Researcher: How does a binder grip a surface where oily side chains sit among charged ones? Burying the first is favourable, while burying the second is costly unless they find partners. That is the problem on bacterial large ribosomal subunit protein uL23.

The target sequence is: MKDPRDIIIAPHISERSMMDMEEKGWYTFKVALKSNKTEIKSAIEEIFDVAVEKVTTNRMPGKKRRMGHTQGRTPKWKKARVKLAEGDRIEIFEGV

The starting binder, a nanobody, is: EVQLQASGGGLVQAGGSLRLSCAASGRTLRVIIMAWFRQAPGKEREFVTAINTVFGSTSYTDSVKGRFTISRDNAKNTVYLEMNSLKPEDTAVYYCATPLRNTITLSSRPEDYNYWGQGTQVTVSS

Here is the predicted structure of the unmutated complex.
């Protein structure tokens, strides 16, 4: 079994994801490209000691970038959105 | 519950290097944030560095930037502090700590940390 910390790579912070968290209790993460919803749900539940009601995933294309004299793309990644059970939360703000 | 074990301290000459380890046991998946603090005799405990063990992000106090590096080995549930270019002012007991809260943010405040390892002494001679 993969270490849960190898499945969940980073929080995904954008204006949209912050609104979704505040309004609906949905949290967004960058996750391992090869992970599935079941693995993602289990990883979040184990790491954060929460109950996950729903998981959705999307494969995200890399963004075009100009790098000096060349043009390339950032790597593909998988976005996961998770809905926590009522009353569960994950603090994602800095600890000030 | 979580237990933390800090090790790797010692005596070193100025300009030298040391590597500290903080091994976690118990409910190790709850160790989302790991921080190093240090306390010199007669002074308050001060923040040195922290790492998010899930995402790998780090934070450093200004006086150690460029000299100290925090890293993790999740397979061993261990966080490392590589200390280079050591100065006499780095002399202190070094503690590792993790918070109680279900958080992914890095904090430099000691009051945000609820589980503390026993310290390891670092002494840098001039």
């Amino acid at each position: 079994m993969k270490d849960p910390r190898d499945i969940i790579i980073a929080p995904h912070i954008s204006e949209r994801s912050m609104m979704d968290m505040e309004e609906k209790g949905w949290y967004t993460f960058k996750v391992a490209l090869k992970s599935n919803k079941t693995e993602i749900k289990s990883a979040i539940e184990e790491i954060f000691d929460v109950a996950v009601e729903k998981v959705t995933t999307n494969r995200m294309p890399g963004k075009k970038r100009r790098m000096g004299h060349t043009q390339g793309r950032t790597p593909k990644w998988k976005k996961a959105r998770v809905k926590l059970a009522e009353g569960d939360r994950i603090e994602i703000f800095e600890g000030v | 519950e979580v237990q933390l074990q800090a090790s790797g301290g010692g005596l070193v000459q100025a300009g030298g290097s040391l590597r500290l380890s903080c091994a976690a046991s118990g409910r190790t998946l709850r160790v989302i944030i790991m921080a190093w603090f240090r306390q010199a005799p007669g002074k308050e405990r001060e923040f040195v560095t922290a790492i998010n063990t899930v995402f790998g992000s780090t934070s450093y106090t200004d006086s150690v930037k460029g000299r100290f590096t925090i890293s993790r080995d999740n397979a061993k549930n261990t966080v490392y502090l590589e200390m280079n270019s050591l100065k006499p002012e780095d002399t202190a007991v070094y503690y590792c700590a993790t918070p109680l809260r279900n958080t992914i943010t890095l904090s430099s405040r000691p009051e945000d940390y609820n589980y503390w390892g026993q310290g390891t002494q670092v002494t840098v001679s001039s």

Modeller: Every structure and outcome here is a computed prediction, with no experiment behind it. Numbering is sequential along each chain, not by an antibody scheme. Each trial alters the binder and is compared with the reference, the best design so far. That is initially the starting nanobody, which has no reliably modelled position on the target.

Researcher: Would Arg30 to Tyr, in CDR1, be a gain or a loss for binding?

Modeller: Neither, by prediction. The binder finds no definite placement with the cation or the aromatic ring, so this says little about the position. Arg30 stays.

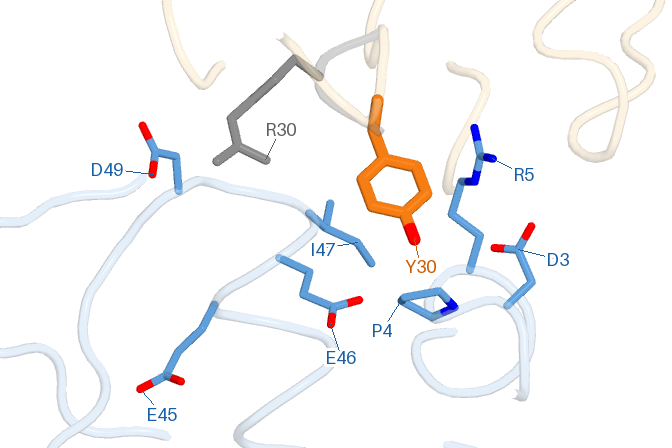
Arg30 to Tyr near target Glu46, Ile47 and Asp49, with the old side chain gray, the new one orange and target residues blue. Only one of the repeated predictions is pictured each time, with dashes for its possible hydrogen bonds; the text follows the consensus of the predictions, so the two can differ.

Researcher: Characterise the outcome of Ile104 to Thr, in CDR3.

Modeller: Improved predicted binding. A defined complex now appears. Thr104 rests against the target's Phe48, pairs backbone to backbone with its Glu91, and hydrogen-bonds to the main chain of Glu91 and Ile92. Threonine keeps isoleucine's branching but adds a hydroxyl, which probably suits exposed backbone beside an aromatic ring. This becomes the reference.

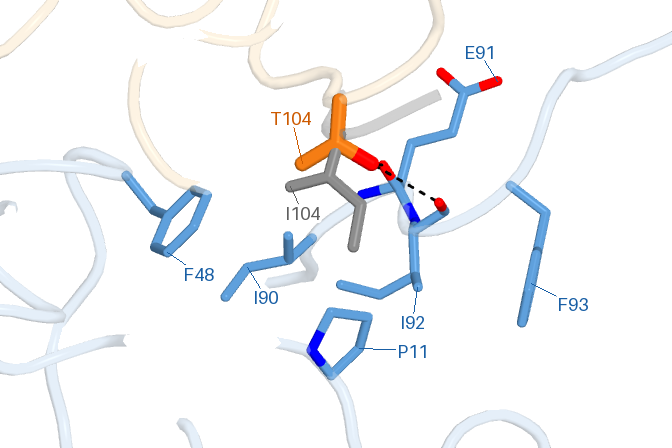
Ile104 to Thr beside target Phe48, Glu91 and Ile92.

Researcher: True or false: Ile32 to Val, in CDR1, strengthens binding.

Modeller: False; predicted binding is essentially unchanged. Isoleucine lies against the target's Ile47 and Phe48, while valine, a carbon shorter, only grazes Ile47. That packing seems dispensable here. The reference keeps Ile32.

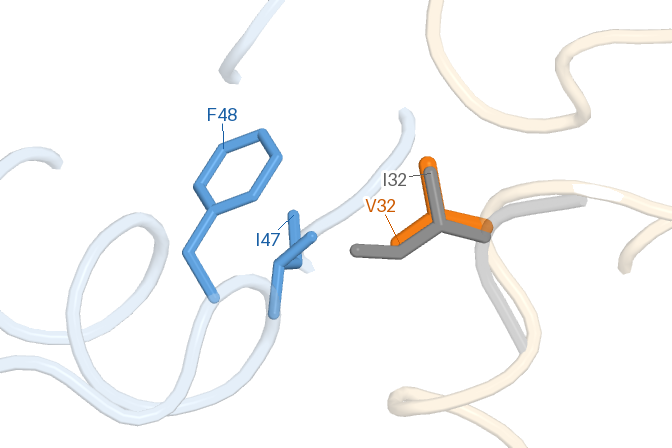
Ile32 to Val beside target Ile47 and Phe48.

Researcher: Is Thr104 to Gln likely to be harmful?

Modeller: Yes, likely harmful. The complex becomes uncertain, so the contacts with target Phe48, Glu91 and Ile92 can no longer be assigned. Glutamine is polar too, but longer and more flexible. Together with the isoleucine result, this suggests the position needs a polar group held close to the backbone. Thr104 stays.

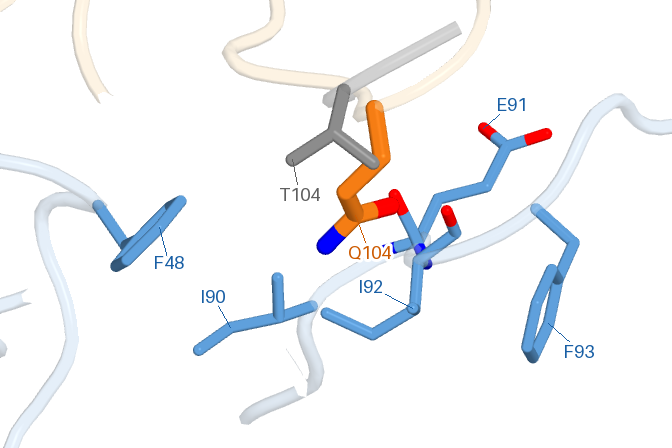
Thr104 to Gln, laid onto the earlier design's pose, near target Phe48, Glu91 and Ile92.

Researcher: With Phe55 to Thr, in CDR2, would you call the binder stronger or weaker?

Modeller: Much weaker, as modelled. Phenylalanine covers the target's Ile9, Ala10, Pro11 and Phe29, a nonpolar patch on its strands. With threonine there is no dependable docking. A small polar side chain presumably cannot cover that patch, and Phe55 is retained.

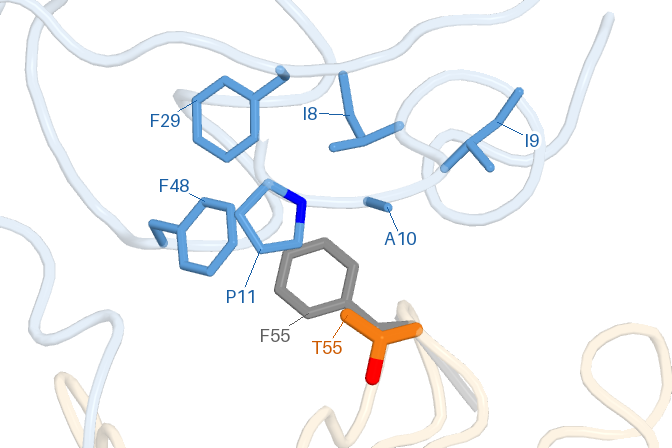
Phe55 to Thr, laid onto the earlier design's pose, near target Ile9, Ala10, Pro11 and Phe29.

Researcher: Take Leu29 to Ile in CDR1, with Asn102 to Pro and Thr105 to Tyr in CDR3. Gain or loss?

Modeller: A predicted gain. Ile29 keeps leucine's contacts with target Pro4, Arg5 and Glu46 and adds Ile47. Pro102 gives up asparagine's hydrogen bonds to the backbone of target Phe48 and Arg89, but still meets Phe48 and pairs with the Glu91 main chain. Thr105 touches target Glu94 and bonds to its backbone, whereas Tyr105 spreads across Phe93 and Glu94 and bonds to the latter's side chain. Broader packing and a stiffer loop may both help, but no single substitution can take the credit. All three enter the reference.

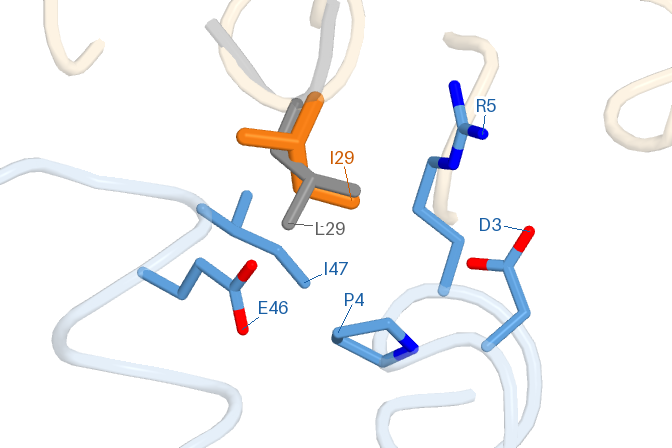
Leu29 to Ile beside target Pro4, Arg5, Glu46 and Ile47.

Researcher: What is the outcome of Ile29 to Val, Arg30 to Ser and Ile32 to Leu, all in CDR1?

Modeller: Severely impaired binding is predicted, with no settled complex. In the reference, Ile29 and Ile32 lie along the target's helices, while Arg30 forms a salt bridge with target Asp49 and a hydrogen bond to the Glu46 backbone. Shortening one hydrophobe, reshaping another and removing the charge could each contribute. None is kept.

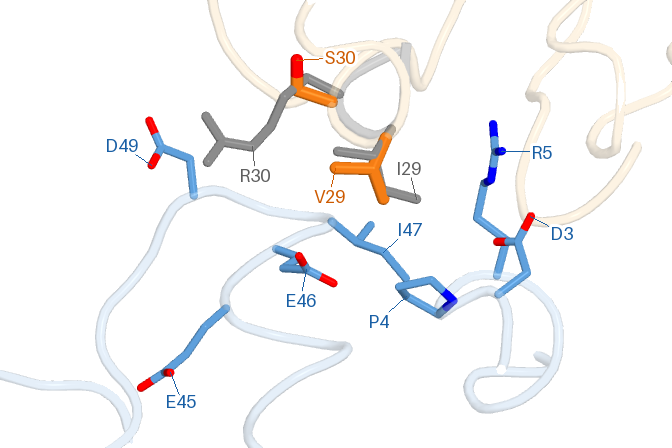
Ile29 to Val and Arg30 to Ser near target Pro4, Glu46, Ile47 and Asp49.

Researcher: True or false: Arg101 to Glu, in CDR3, strengthens binding.

Modeller: False; predicted binding gets far weaker. Arginine forms a salt bridge with target Glu91, while glutamate, which would repel it, makes no lasting contact. The binder's Pro102 also loses its backbone bond to Glu91, its Thr103 stops nestling against that residue, and its Val54 leaves target Ile47. The charge pair appears to steady the surrounding interface, and Arg101 stays.

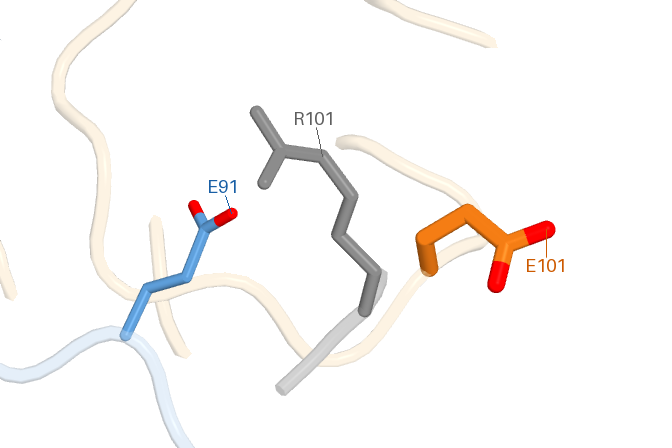
Arg101 to Glu beside target Glu91.

Researcher: Are Ile29 to Val, Arg30 to Tyr and, in CDR3, Thr103 to Glu likely to be harmful together?

Modeller: Yes, likely very harmful. The binder has no trustworthy placement. The set trims Ile29 against the target's helices, removes the partner of target Asp49, and puts an acid where Thr103 hydrogen-bonds to target Glu91. Repulsion there is plausible, but the effects cannot be separated. The reference stands.

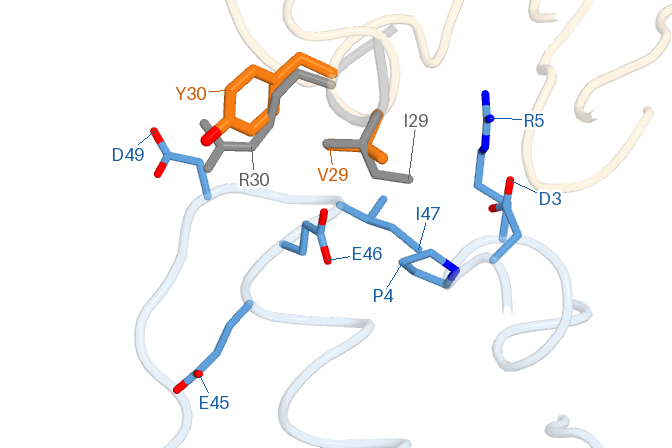
Arg30 to Tyr and Ile29 to Val near target Pro4, Glu46, Ile47 and Asp49.

Researcher: Would Pro102 to Tyr make a stronger or weaker binder?

Modeller: A far weaker one, by prediction. Proline fits against target Phe48 while its backbone bonds to Glu91; with tyrosine, no clear binding mode remains. Asparagine also supports a complex from this position, so bulk is a likelier explanation than the loss of proline's rigidity alone. Pro102 stays.

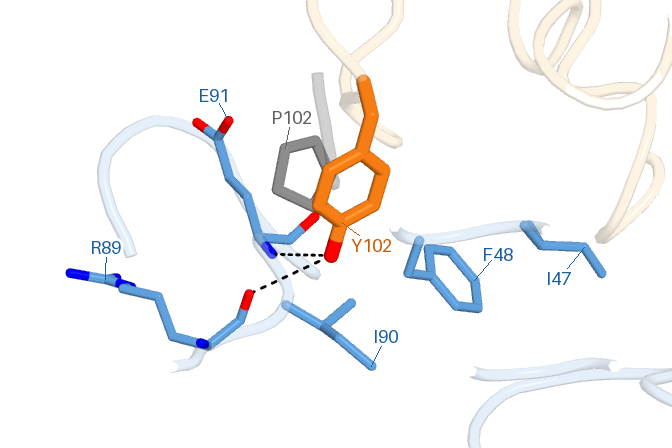
Pro102 to Tyr near target Phe48, Arg89, Ile90 and Glu91.

Researcher: Would Ile32 to Val be a gain or a loss on the present reference?

Modeller: A predicted gain. Valine lets go of target Ile47 but holds Phe48, and the binder's Tyr105 now reaches target Glu91. The smaller side chain may let the revised loops settle differently. The same substitution is neutral in the earlier background, so its value evidently depends on its neighbours. Val32 joins the reference.

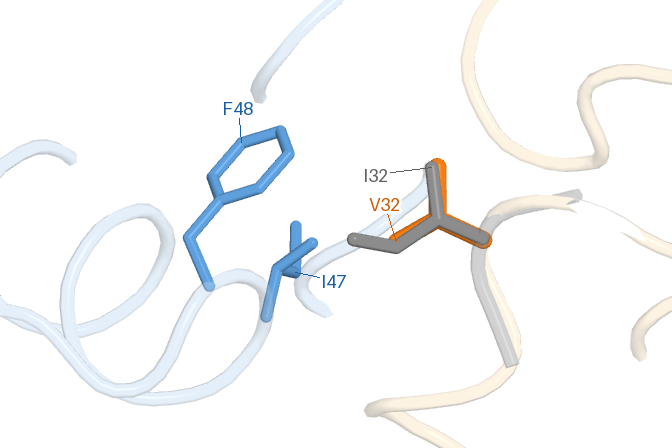
Ile32 to Val next to target Ile47 and Phe48.

Researcher: Characterise the outcome of Asn114 to Asp, in CDR3.

Modeller: Predicted binding is about the same. Neither residue makes a persistent contact with the target, so the added charge probably sits too far away to matter. Asn114 remains.

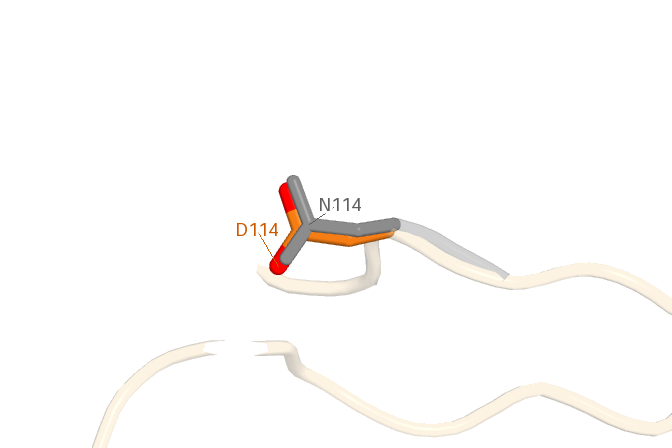
Asn114 to Asp, with no target residue close enough to be drawn.

Researcher: True or false: Thr53 to Ile, in CDR2, strengthens binding.

Modeller: False; modelled binding gets weaker. Both side chains only brush target Arg5. The binder's Phe55 actually gains contact with target Ile8, and its Pro102 with target Val50, so the contacts do not explain the decline. Thr53 stays.

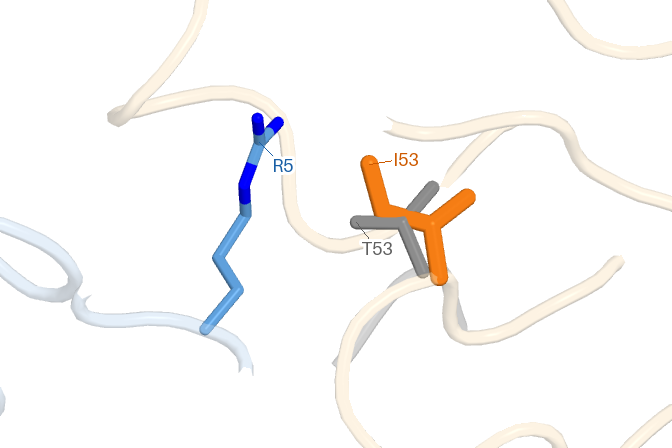
Thr53 to Ile beside target Arg5.

Researcher: Is combining Thr28 to Ala and Val32 to Trp, in CDR1, with Pro102 to Tyr likely to be harmful?

Modeller: Yes, a large loss is expected, and the docking becomes unreliable. Thr28 only skims target Arg5, but Val32 and Pro102 both sit against target Phe48, with Pro102 also meeting Ile90. Two big rings would probably crowd that spot. Tyr102 is already damaging alone in the preceding reference, so the other two cannot be judged. All are dropped.

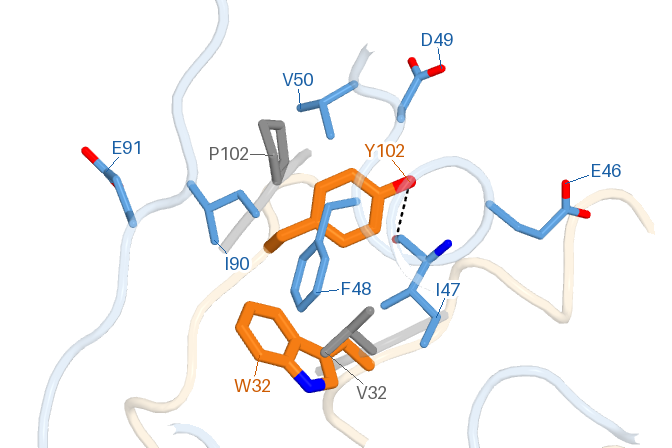
Pro102 to Tyr and Val32 to Trp around target Ile47, Phe48 and Ile90.

Researcher: Stronger or weaker with Phe55 to Trp, Arg101 to Asn and Thr103 to Tyr?

Modeller: Far weaker in the prediction. Trp55 keeps target Ala10 and Pro11 but trades Ile9 and Phe29 for Phe48. Asn101 loses the salt bridge to target Glu91, and Tyr103 merely grazes that residue, without threonine's hydrogen bonds. The binder's Pro102 and Tyr105 also lose their bonds to target Glu91 and Glu94, respectively. The polar network unravels, though the blame cannot be divided. The reference is unchanged.

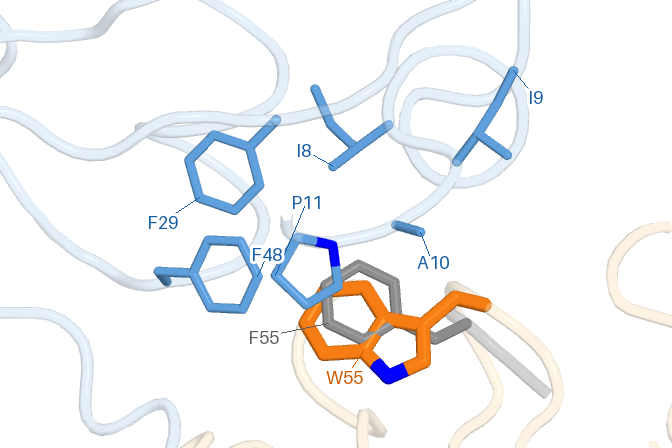
Phe55 to Trp among target Ile9, Ala10, Pro11, Phe29 and Phe48.

Researcher: Would Arg101 to Thr be a gain or a loss?

Modeller: A large predicted loss. The salt bridge to target Glu91 goes, and no credible complex remains. Threonine is neutral, so repulsion cannot be the whole explanation for poor results at this position. A long, positive side chain seems to be needed, and Arg101 is kept.

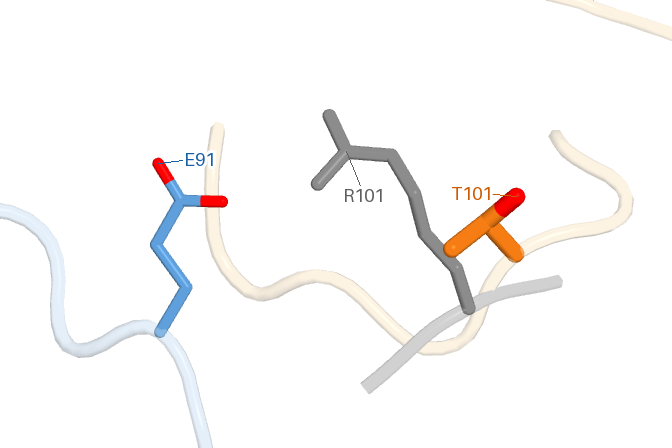
Arg101 to Thr beside target Glu91.

Researcher: Characterise the outcome of Thr103 to Ile.

Modeller: Impaired predicted binding. Threonine sits against target Glu91 and hydrogen-bonds to both its side chain and its backbone. Isoleucine, similarly branched but without a hydroxyl, hardly reaches it, and the binder's Tyr105 loses its bond to target Glu94. That points to the hydroxyl as the useful feature. Thr103 stays.

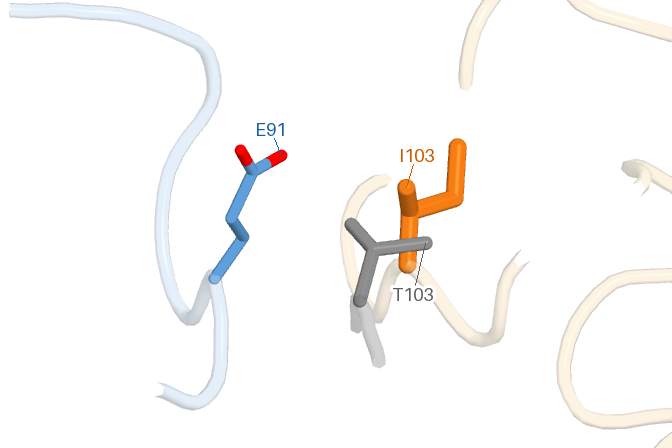
Thr103 to Ile beside target Glu91.

Researcher: True or false: Pro99 to Val, in CDR3, strengthens binding.

Modeller: True, predicted binding improves. Neither residue holds a contact with the target, but CDR1 shifts. The binder's Thr28 gains a backbone hydrogen bond to target Arg5, its Arg30 bonds to the backbone of target Ile47, and its Ile29 leaves Arg5. Releasing proline's constraint may let the loops readjust, an indirect effect. Val99 enters the reference.

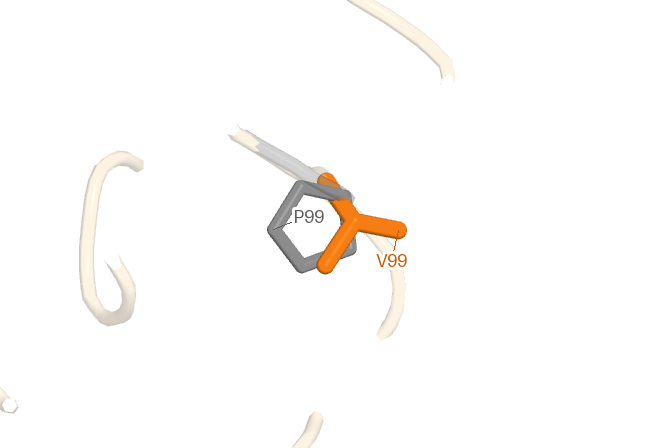
Pro99 to Val, with no target residue near enough to be drawn.

Researcher: Which design is best overall?

Modeller: That one, which carries Ile29, Val32, Val99, Pro102, Thr104 and Tyr105. It has a confidently modelled interface and is predicted to bind far better than the start.

Its sequence is: EVQLQASGGGLVQAGGSLRLSCAASGRTIRVVIMAWFRQAPGKEREFVTAINTVFGSTSYTDSVKGRFTISRDNAKNTVYLEMNSLKPEDTAVYYCATVLRPTTYLSSRPEDYNYWGQGTQVTVSS

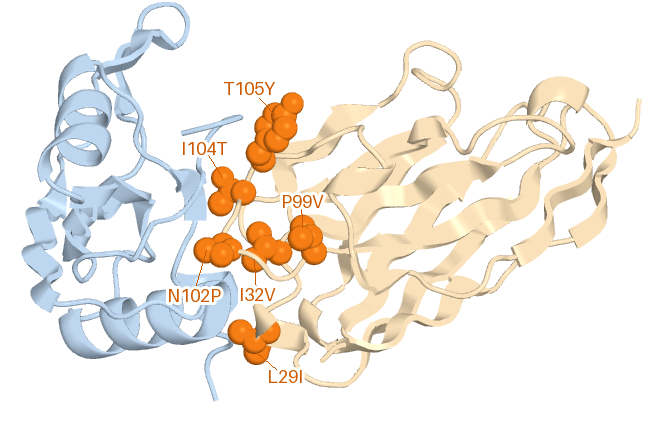
The whole final complex, with the target pale blue, the binder pale orange and the side chains that differ from the start as orange spheres.

Researcher: What does this target want from a binder?

Modeller: The predictions favor a polar grip on the target's Glu91. The binder supplies a positive charge from Arg101, small hydroxyl side chains at Thr103 and Thr104, and backbone pairing from Pro102 and Thr104. Beside them, Tyr105 covers target Phe93 and hydrogen-bonds to Glu94.

They also favor closely fitted nonpolar contacts. The binder's compact Val32 and Pro102 meet target Phe48, Phe55 covers the patch around target Pro11, and Ile29 and Val54 lie against target Ile47. At the edges, the binder's Arg30 pairs with target Asp49, while Thr28 and the framework's Asn74 and Asn77 bond to target Arg5, although the separate worth of these contacts is not established.

On these predictions, avoid losing or reversing the charge at binder position 101, replacing the threonine at 103 or 104, putting a bulky ring at 102, or swapping the ring at 55 for a small polar group.